# Antibody variants against Campylobacter jejuni ribonuclease 3

The target is the DRBM domain of ribonuclease 3 from Campylobacter jejuni subsp. jejuni serotype O:6.

Target sequence: DYKTKLQEITQGKIGQTPQYETVRAFGPDHLKQFEIALMLDGKELARAIAGSKKEAQQMAAKIALEKLGA

Starting antibody Fv, numbered sequentially along each chain: VH: EVQLLESGGGLVQPGGSLRLSCAASGFTFSDYDMSWVRQAPGKGLEWVSSIKVRNGGTYYADSVKGRFTISRDNSKNTLYLQMNSLRAEDTAVYYCARDELRFGGSPDDKVVWGQGTTVTVSS VL: QAVLTQPASLSASPGASASLTCTLRSGISVRIKFIWWYQQKPGSPPQYLLRYLSDLDKQQGSGVPSRFSGSKDASANAGILLISGLQSEDEADYYCMIKHNNLQVFGGGTKLTVL

Predicted starting complex, target first:
């Protein structure tokens, strides 16, 4: 679980929890897309789009882990 | 061309008040977080305050909390800093800075500084 | 204990390289912090140089030569501004900055002298 792994790293390293913000939601109801920005301490670390908020959050967490070399 | 022009600095007595303005041009002002940073004579840079687009949140250095208020008027493309209960240690050049885009992604999503306006707090 | 510590001064020869360090206090890991770097010449406002998180997430300021680059020394808990091919106009004050707890924190600055 990428969200859990990222939270463990950030909590252990700076005592912070990642925050996930919905930038926008768009598309017809049956094809709804969510764009999620992953924020840490006021700075965007990653962003992803998926068919649910949960999927987008996991994708954003995966991208953040890659940027951090984890 | 992105430009930030500070004004409103001057000489003021301790305990006085002053309002700084930062006129912005060359970009969509309402999309950007904005900050004030100051530099006392012969000293380093000190962050003073920021205002964020996302929730309108305002943040302050401990040294100014309760005395200074940051605000913005998007219809006038202007950032403000209301400074009350001024102290000698508030003497500095005050810079306006454009932070990164709220949602990122533009090639022009870079930090920009103004030229500064001088505040002198002296008896 | 200061949040960011920079050496007050550093000297280097023209054509050489300089490594300017920005050390974060214990409890704040450099690994997950964006580091912003600024240059300031006497009588002028600061100029944005670059921002560095990792080689996968970095940004060069407008017009800033590629001989300016960022890196990190994790064992020292420090951000690093690398300046290669030093020129006399690189003589300036250099500041690092991080965002922490929704606040911005600057280092005390390093005066770089090019001899």
């Amino acid at each position: 679980d990428y969200k859990t792994k990222l939270q463990e790293i950030t909590q252990g390293k700076i005592g912070q929890t990642p925050q996930y913000e919905t930038v926008r939601a768009f598309g017809p109801d049956h094809l709804k897309q969510f764009e999620i920005a992953l924020m840490l301490d006021g700075k965007e670390l990653a962003r992803a789009i998926a068919g649910s908020k949960k999927e987008a959050q996991q994708m954003a967490a995966k991208i953040a882990l890659e940027k951090l070399g984890a | 061309e992105v430009q930030l022009l500070e004004s409103g600095g001057g000489l003021v007595q301790p305990g006085g008040s002053l309002r700084l303005s930062c006129a912005a041009s060359g970009f969509t002002f309402s999309d950007y977080d904005m900050s004030w940073v100051r530099q006392a004579p012969g000293k380093g840079l000190e962050w003073v305050s920021s205002i964020k687009v996302r929730n309108g949140g305002t943040y302050y250095a401990d040294s100014v909390k309760g005395r200074f208020t940051i605000s913005r008027d998007n219809s006038k493309n202007t950032l403000y800093l209301q400074m009350n209960s001024l102290r000698a240690e508030d003497t500095a050049v005050y810079y306006c800075a454009r932070d990164e885009l709220r949602f990122g992604g533009s090639p022009d999503d870079k930090v920009v500084w103004g030229q500064g306006t001088t505040v002198t707090v002296s008896s | 204990q200061a949040v960011l510590t920079q050496p007050a001064s550093l000297s280097a020869s023209p054509g050489a390289s300089a490594s300017l360090t920005c050390t974060l206090r214990s409890g704040i890991s450099v690994r997950i912090k964006f580091i912003w770097w600024y240059q300031q010449k006497p009588g002028s406002p600061p100029q944005y140089l670059l921002r560095y998180l990792s080689d996968l997430d970095k940004q060069q300021g407008s017009g800033v030569p590629s001989r300016f680059s960022g890196s990190k020394d994790a064992s020292a808990n420090a951000g690093i501004l690398l300046i290669s091919g030093l020129q006399s106009e690189d003589e300036a004050d250099y500041y690092c900055m991080i965002k922490h707890n929704n606040l911005q924190v600057f280092g005390g600055g390093t005066k770089l002298t090019v001899l």

All structures and binding effects described here are computed predictions, not measurements.

1. What happens when heavy-chain Arg54 changes to Lys and light-chain Ser54 changes to Gln? Predicted affinity decreases, and the starting design remains the running best. Heavy-chain Arg54, in CDR-H2, lies against the target's strand residue Glu21 and forms a salt bridge with it. Light-chain Ser54, in CDR-L2, makes a hydrogen bond to the backbone of target Lys67. The mutant has no reliably modelled position on the target, so its contacts are unknown. Lysine keeps the charge with a shorter reach, and glutamine may be too long for a bond made by serine, but this mutant cannot tell us which change is responsible.

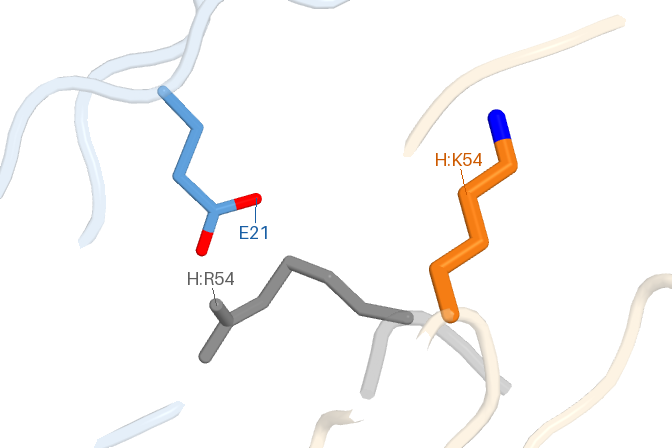
Heavy-chain Arg54 to Lys is shown on the earlier design's pose beside target Glu21, with the old side chain gray, the new one orange and the target blue. Dashes in these pictures mark polar contacts in a single prediction; only those that persist from model to model count as bonds in the text.

2. How does the design fare with heavy-chain Glu100 to Pro, in CDR-H3? This mutant is inferior by the score, so the glutamate stays. Glu100 rests against target Lys43 and pairs with its positive charge. Proline cannot make that salt bridge, and its ring also restricts the backbone. No dependable complex is predicted, so the cost could come from the missing charge, an altered loop shape, or both.

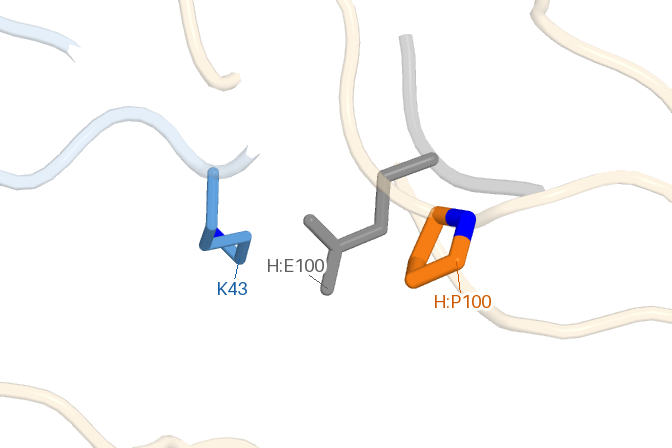
Heavy-chain Glu100 to Pro is laid onto the earlier design's pose next to target Lys43.

3. What does light-chain Lys33 to Trp do in CDR-L1? The mutant is expected to be a weaker binder and is set aside. Lys33 meets two loop residues of the target, packing against Ile14 and forming a salt bridge with Asp41. Tryptophan offers plenty of hydrophobic surface, but it is bulky and has no charge to pair with the aspartate. Its placement is uncertain, though a flexible, positive side chain seems better matched to this mixed patch.

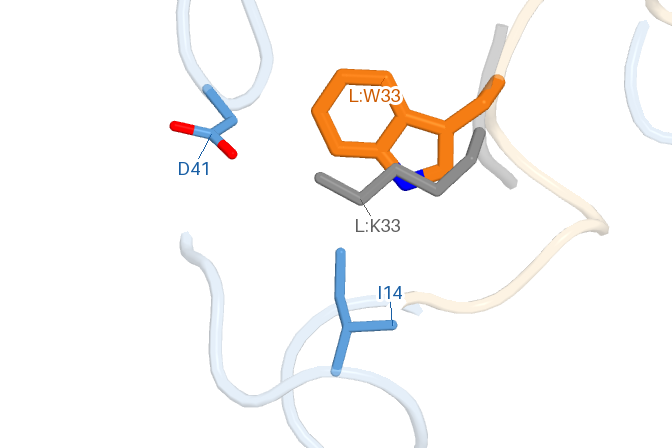
Light-chain Lys33 to Trp appears with target Ile14 and Asp41.

4. What follows from changing heavy-chain Arg54 to Ser? Predicted affinity increases, and this mutant becomes the running best. The arginine's packing and salt bridge with target Glu21 are gone, and serine makes no consistent contact in their place. These contacts alone do not explain the gain. One possibility is that a small side chain leaves room for other antibody residues to approach Glu21. A salt bridge in a model is not necessarily worth keeping.

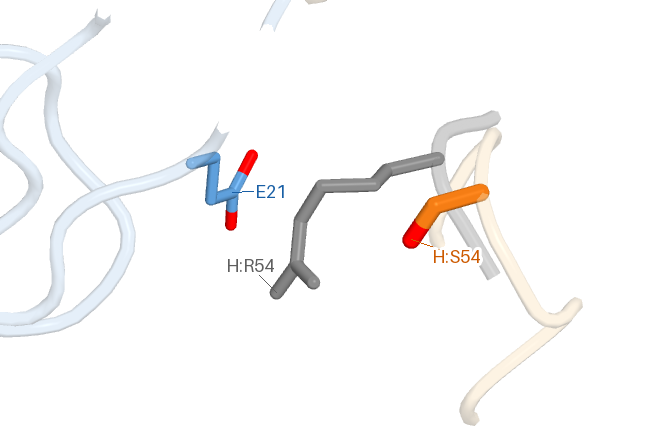
Heavy-chain Arg54 to Ser is drawn near target Glu21.

5. With heavy-chain Ser54 carried forward, what is the effect of light-chain Asp57 to Asn? Predicted affinity decreases sharply, and the running best is unchanged. Asp57, in CDR-L2, lies against Lys67 on a target helix and forms a salt bridge with it. Asparagine is almost the same size and can still make hydrogen bonds, yet the mutant cannot be placed with confidence. Because the shape changes so little, the negative charge is probably what matters here.

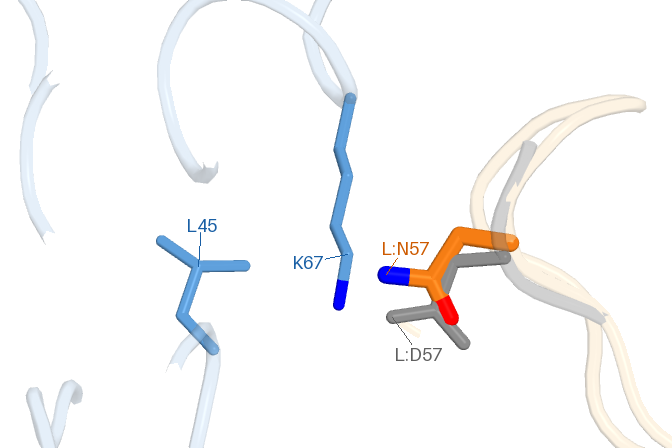
Light-chain Asp57 to Asn is overlaid on the earlier design's pose with target Leu45 and Lys67.

6. How does heavy-chain Arg102 to Ile, in CDR-H3, compare? It is far inferior by the score and is not kept. In the running best, Arg102 packs against target Met39 and forms a salt bridge with target Glu21, the former partner of heavy-chain Arg54. Arginine suits this pair of strand residues because it has both a hydrocarbon stem and a charged tip. The mutant yields no trustworthy arrangement, plausibly because short, branched isoleucine has nothing to offer the glutamate.

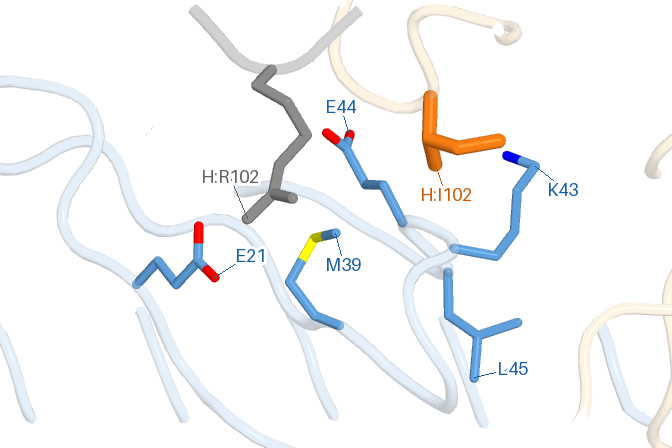
Heavy-chain Arg102 to Ile is set on the earlier design's pose among target Glu21, Met39, Lys43, Glu44 and Leu45.

7. What if light-chain Phe34, in CDR-L1, changes to Gln? The result is expected to be a much weaker binder, so phenylalanine remains. Its ring lies against Lys43 and Leu45 on a target strand, where the lysine's carbon chain and the leucine offer a nonpolar surface. The mutant's binding geometry is unresolved. A flexible, polar amide is probably a poor substitute for the broad, flat face that covers these residues.

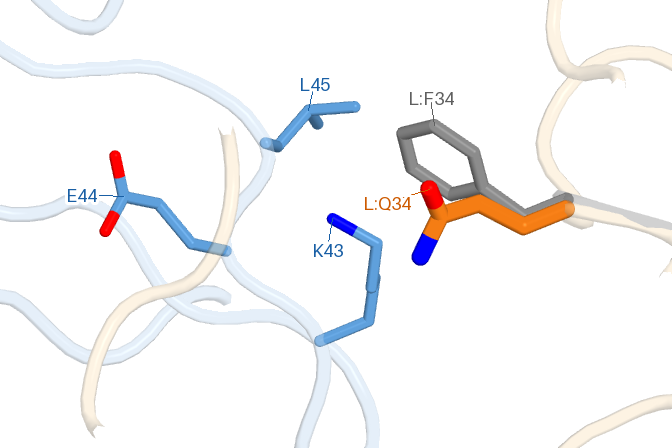
Light-chain Phe34 to Gln is placed on the earlier design's pose beside target Lys43, Glu44 and Leu45.

8. What about a hydrophobic change at the same position, light-chain Phe34 to Ile? Predicted affinity again decreases greatly, and Phe34 is retained. Isoleucine is chemically compatible with target Leu45 and the stem of target Lys43, but no convincing complex emerges. Hydrophobicity alone therefore seems insufficient. The site probably depends on the reach and flat shape of the ring, which a side chain branching close to the backbone cannot reproduce.

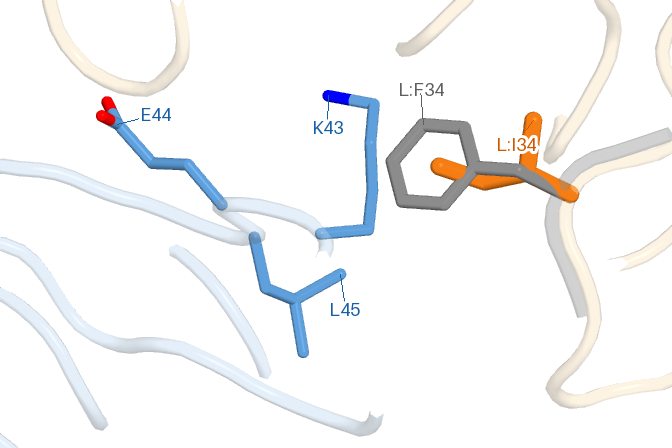
Light-chain Phe34 to Ile is shown on the earlier design's pose with target Lys43, Glu44 and Leu45.

9. What comes of light-chain Ile28 to Gln, also in CDR-L1? Predicted affinity stays about the same, and the running best keeps isoleucine. Ile28 only grazes target Lys13, whereas the glutamine settles against target Ile14. The new contact brings no clear benefit. This suggests a position at the rim of the interface, where a polar side chain can replace a nonpolar one with little consequence.

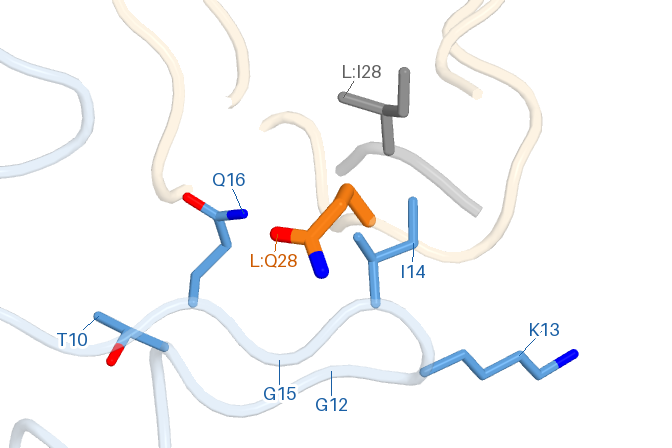
Light-chain Ile28 to Gln is pictured with target residues including Thr10, Lys13, Ile14 and Gln16.

10. How does the design respond to light-chain Arg31 to Lys, in the same loop? By the score the mutant is inferior, and it is dropped. Arg31 donates a hydrogen bond to the backbone of the target's helix residue Leu68. The mutant is not modelled reliably enough to show what lysine does. Being shorter, it may miss that bond while keeping a positive charge near target Lys13, a like-charge pairing seen with arginine in the starting design.

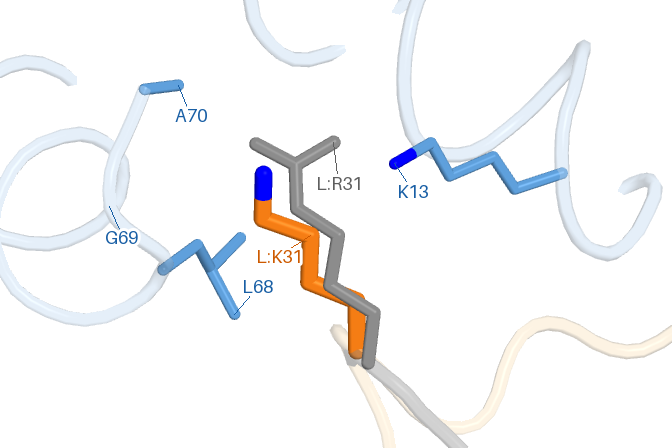
Light-chain Arg31 to Lys appears alongside target Lys13, Leu68, Gly69 and Ala70.

11. What happens when heavy-chain Phe103 to Tyr is combined with light-chain Arg31 to Leu? This mutant is expected to be a stronger binder, and both changes enter the running best. In CDR-H3, Phe103 packs only against target Val23. Tyrosine keeps that contact, extends over target Ala37, Met39 and Arg47, and makes a hydrogen bond to target Glu21. A ring with a hydroxyl group suits this strand surface, where nonpolar residues lie beside an acid. Light-chain Leu31 gives up the backbone bond to target Leu68 and only brushes that residue and Lys13, while light-chain Ser29 gains a backbone-to-backbone hydrogen bond with target Lys13. Both the tyrosine's wider contacts and the removal of a positive charge near Lys13 could help, but neither change is tested alone.

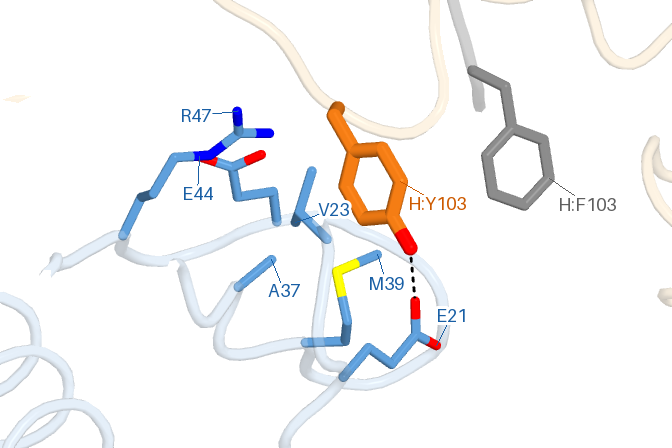
Heavy-chain Phe103 to Tyr is shown with the old binder laid onto the new pose, among target Glu21, Val23, Ala37, Met39, Glu44 and Arg47.

12. What is the effect of light-chain Phe34 to Asp in this background? The mutant is far inferior by the score, leaving the running best as it is. Phe34 still covers target Lys43 and Leu45. Aspartate could in principle pair with the lysine, but no credible docking is predicted. It is short and charged, and probably cannot replace the packing against Leu45. Together with the glutamine and isoleucine mutants, this points to a need for a large, flat, nonpolar side chain.

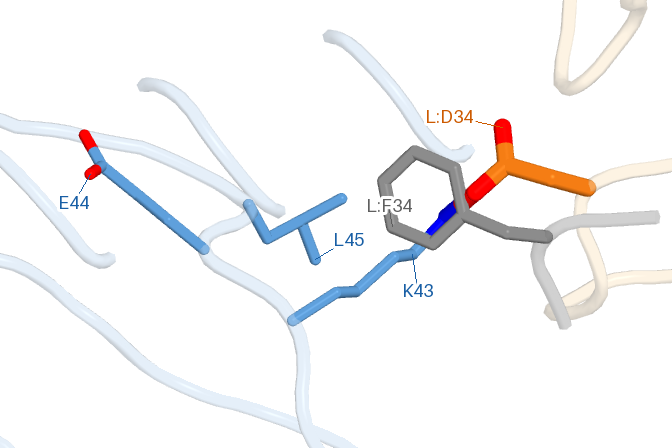
Light-chain Phe34 to Asp is drawn with target Lys43, Glu44 and Leu45.

13. Where does heavy-chain Arg102 to Leu leave the design? Predicted affinity decreases steeply, so arginine stays. In the running best it still bridges to target Glu21 and lies against target Met39. Leucine branches farther from the backbone than isoleucine and might suit the methionine, but this mutant also lacks a well-defined position on the target. The shared result suggests that the missing polar interaction with Glu21 matters more than the shape of the hydrophobic replacement.

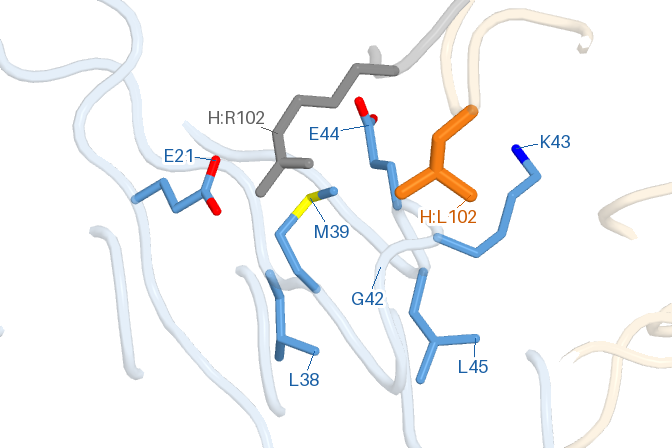
Heavy-chain Arg102 to Leu is overlaid on the earlier design's pose near target residues including Glu21, Met39, Lys43 and Glu44.

14. What does light-chain Leu53 to Ile do in CDR-L2? The mutant is superior by the score and becomes the running best. Leucine packs against target Leu68, while isoleucine touches both that helix residue and Leu45 on the neighbouring strand. Contacts also shift elsewhere. Heavy-chain Leu101 gains a backbone hydrogen bond to target Lys43, and heavy-chain Arg102 gains a backbone-to-backbone bond with target Glu44. Light-chain Ile32 loses its packing against target Lys13 and Leu68, as does light-chain Trp36 against target Lys43. Moving one methyl branch appears to reseat the antibody, so the gain may reflect both local fit and the new CDR-H3 bonds.

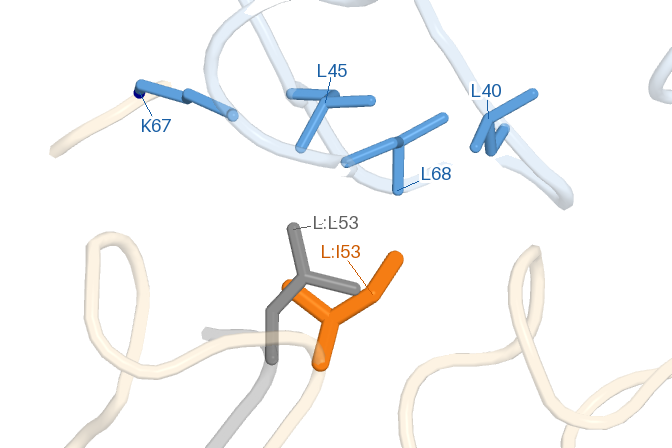
Light-chain Leu53 to Ile is pictured among target Leu40, Leu45, Lys67 and Leu68.

15. How does heavy-chain Arg102 to His compare with the running best? It is expected to be a weaker binder and is not adopted. Histidine still packs against target Met39, but it makes a hydrogen bond to target Glu21 in place of the salt bridge. The backbone bond with target Glu44 is lost, along with that from heavy-chain Leu101 to target Lys43. Added packing by heavy-chain Tyr103 and light-chain Arg51 and Asp57, against target Glu21, Lys43 and Lys67 respectively, does not make up the difference. The setback is milder than those with isoleucine or leucine, which suggests that a polar, mostly neutral side chain does part of arginine's job.

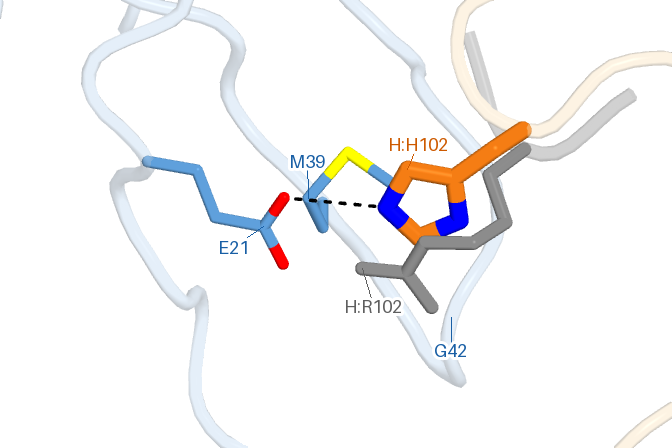
Heavy-chain Arg102 to His appears with target Glu21, Met39 and Gly42.

The best design overall is mutant 14, which carries heavy-chain Arg54 to Ser and Phe103 to Tyr, with light-chain Arg31 to Leu and Leu53 to Ile. It is far superior to the starting design by the score, and its interface is predicted with moderate confidence.

Final sequence: VH: EVQLLESGGGLVQPGGSLRLSCAASGFTFSDYDMSWVRQAPGKGLEWVSSIKVSNGGTYYADSVKGRFTISRDNSKNTLYLQMNSLRAEDTAVYYCARDELRYGGSPDDKVVWGQGTTVTVSS VL: QAVLTQPASLSASPGASASLTCTLRSGISVLIKFIWWYQQKPGSPPQYLLRYISDLDKQQGSGVPSRFSGSKDASANAGILLISGLQSEDEADYYCMIKHNNLQVFGGGTKLTVL

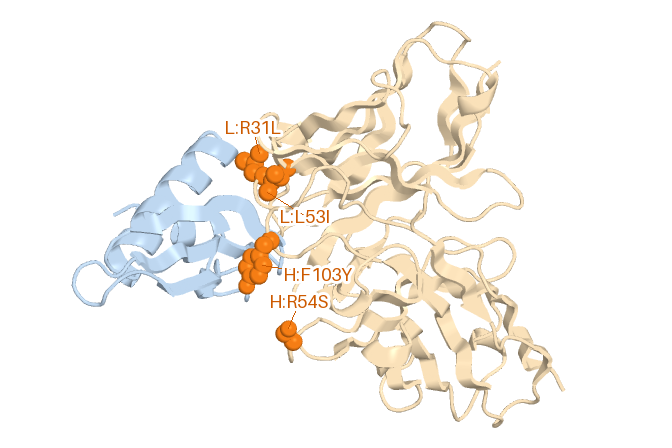
The whole final complex shows the target in pale blue and the binder in pale orange, with side chains that differ from the start as orange spheres.

Against this target, the predictions favor a binder that covers the exposed nonpolar side chains and matches the charges around them. Four salt bridges appear to carry the interface: heavy-chain Arg102 with target Glu21, heavy-chain Glu100 with target Lys43, light-chain Lys33 with target Asp41, and light-chain Asp57 with target Lys67. For packing, the predictions favor phenylalanine at light-chain position 34, over target Lys43 and Leu45, and isoleucine at light-chain position 53, between target Leu45 and Leu68. They also prefer a small serine to arginine at heavy-chain position 54. Heavy-chain Tyr103, over target Val23, Ala37 and Met39, and uncharged light-chain Leu31 are supported only as a pair.

The changes most worth avoiding, by these predictions, are replacing the ring of light-chain Phe34 with a smaller side chain, neutralizing light-chain Asp57, and putting a purely hydrophobic residue in place of heavy-chain Arg102. Proline at heavy-chain position 100, tryptophan at light-chain position 33, lysine at light-chain position 31 and histidine at heavy-chain position 102 are also disfavored, though less severely.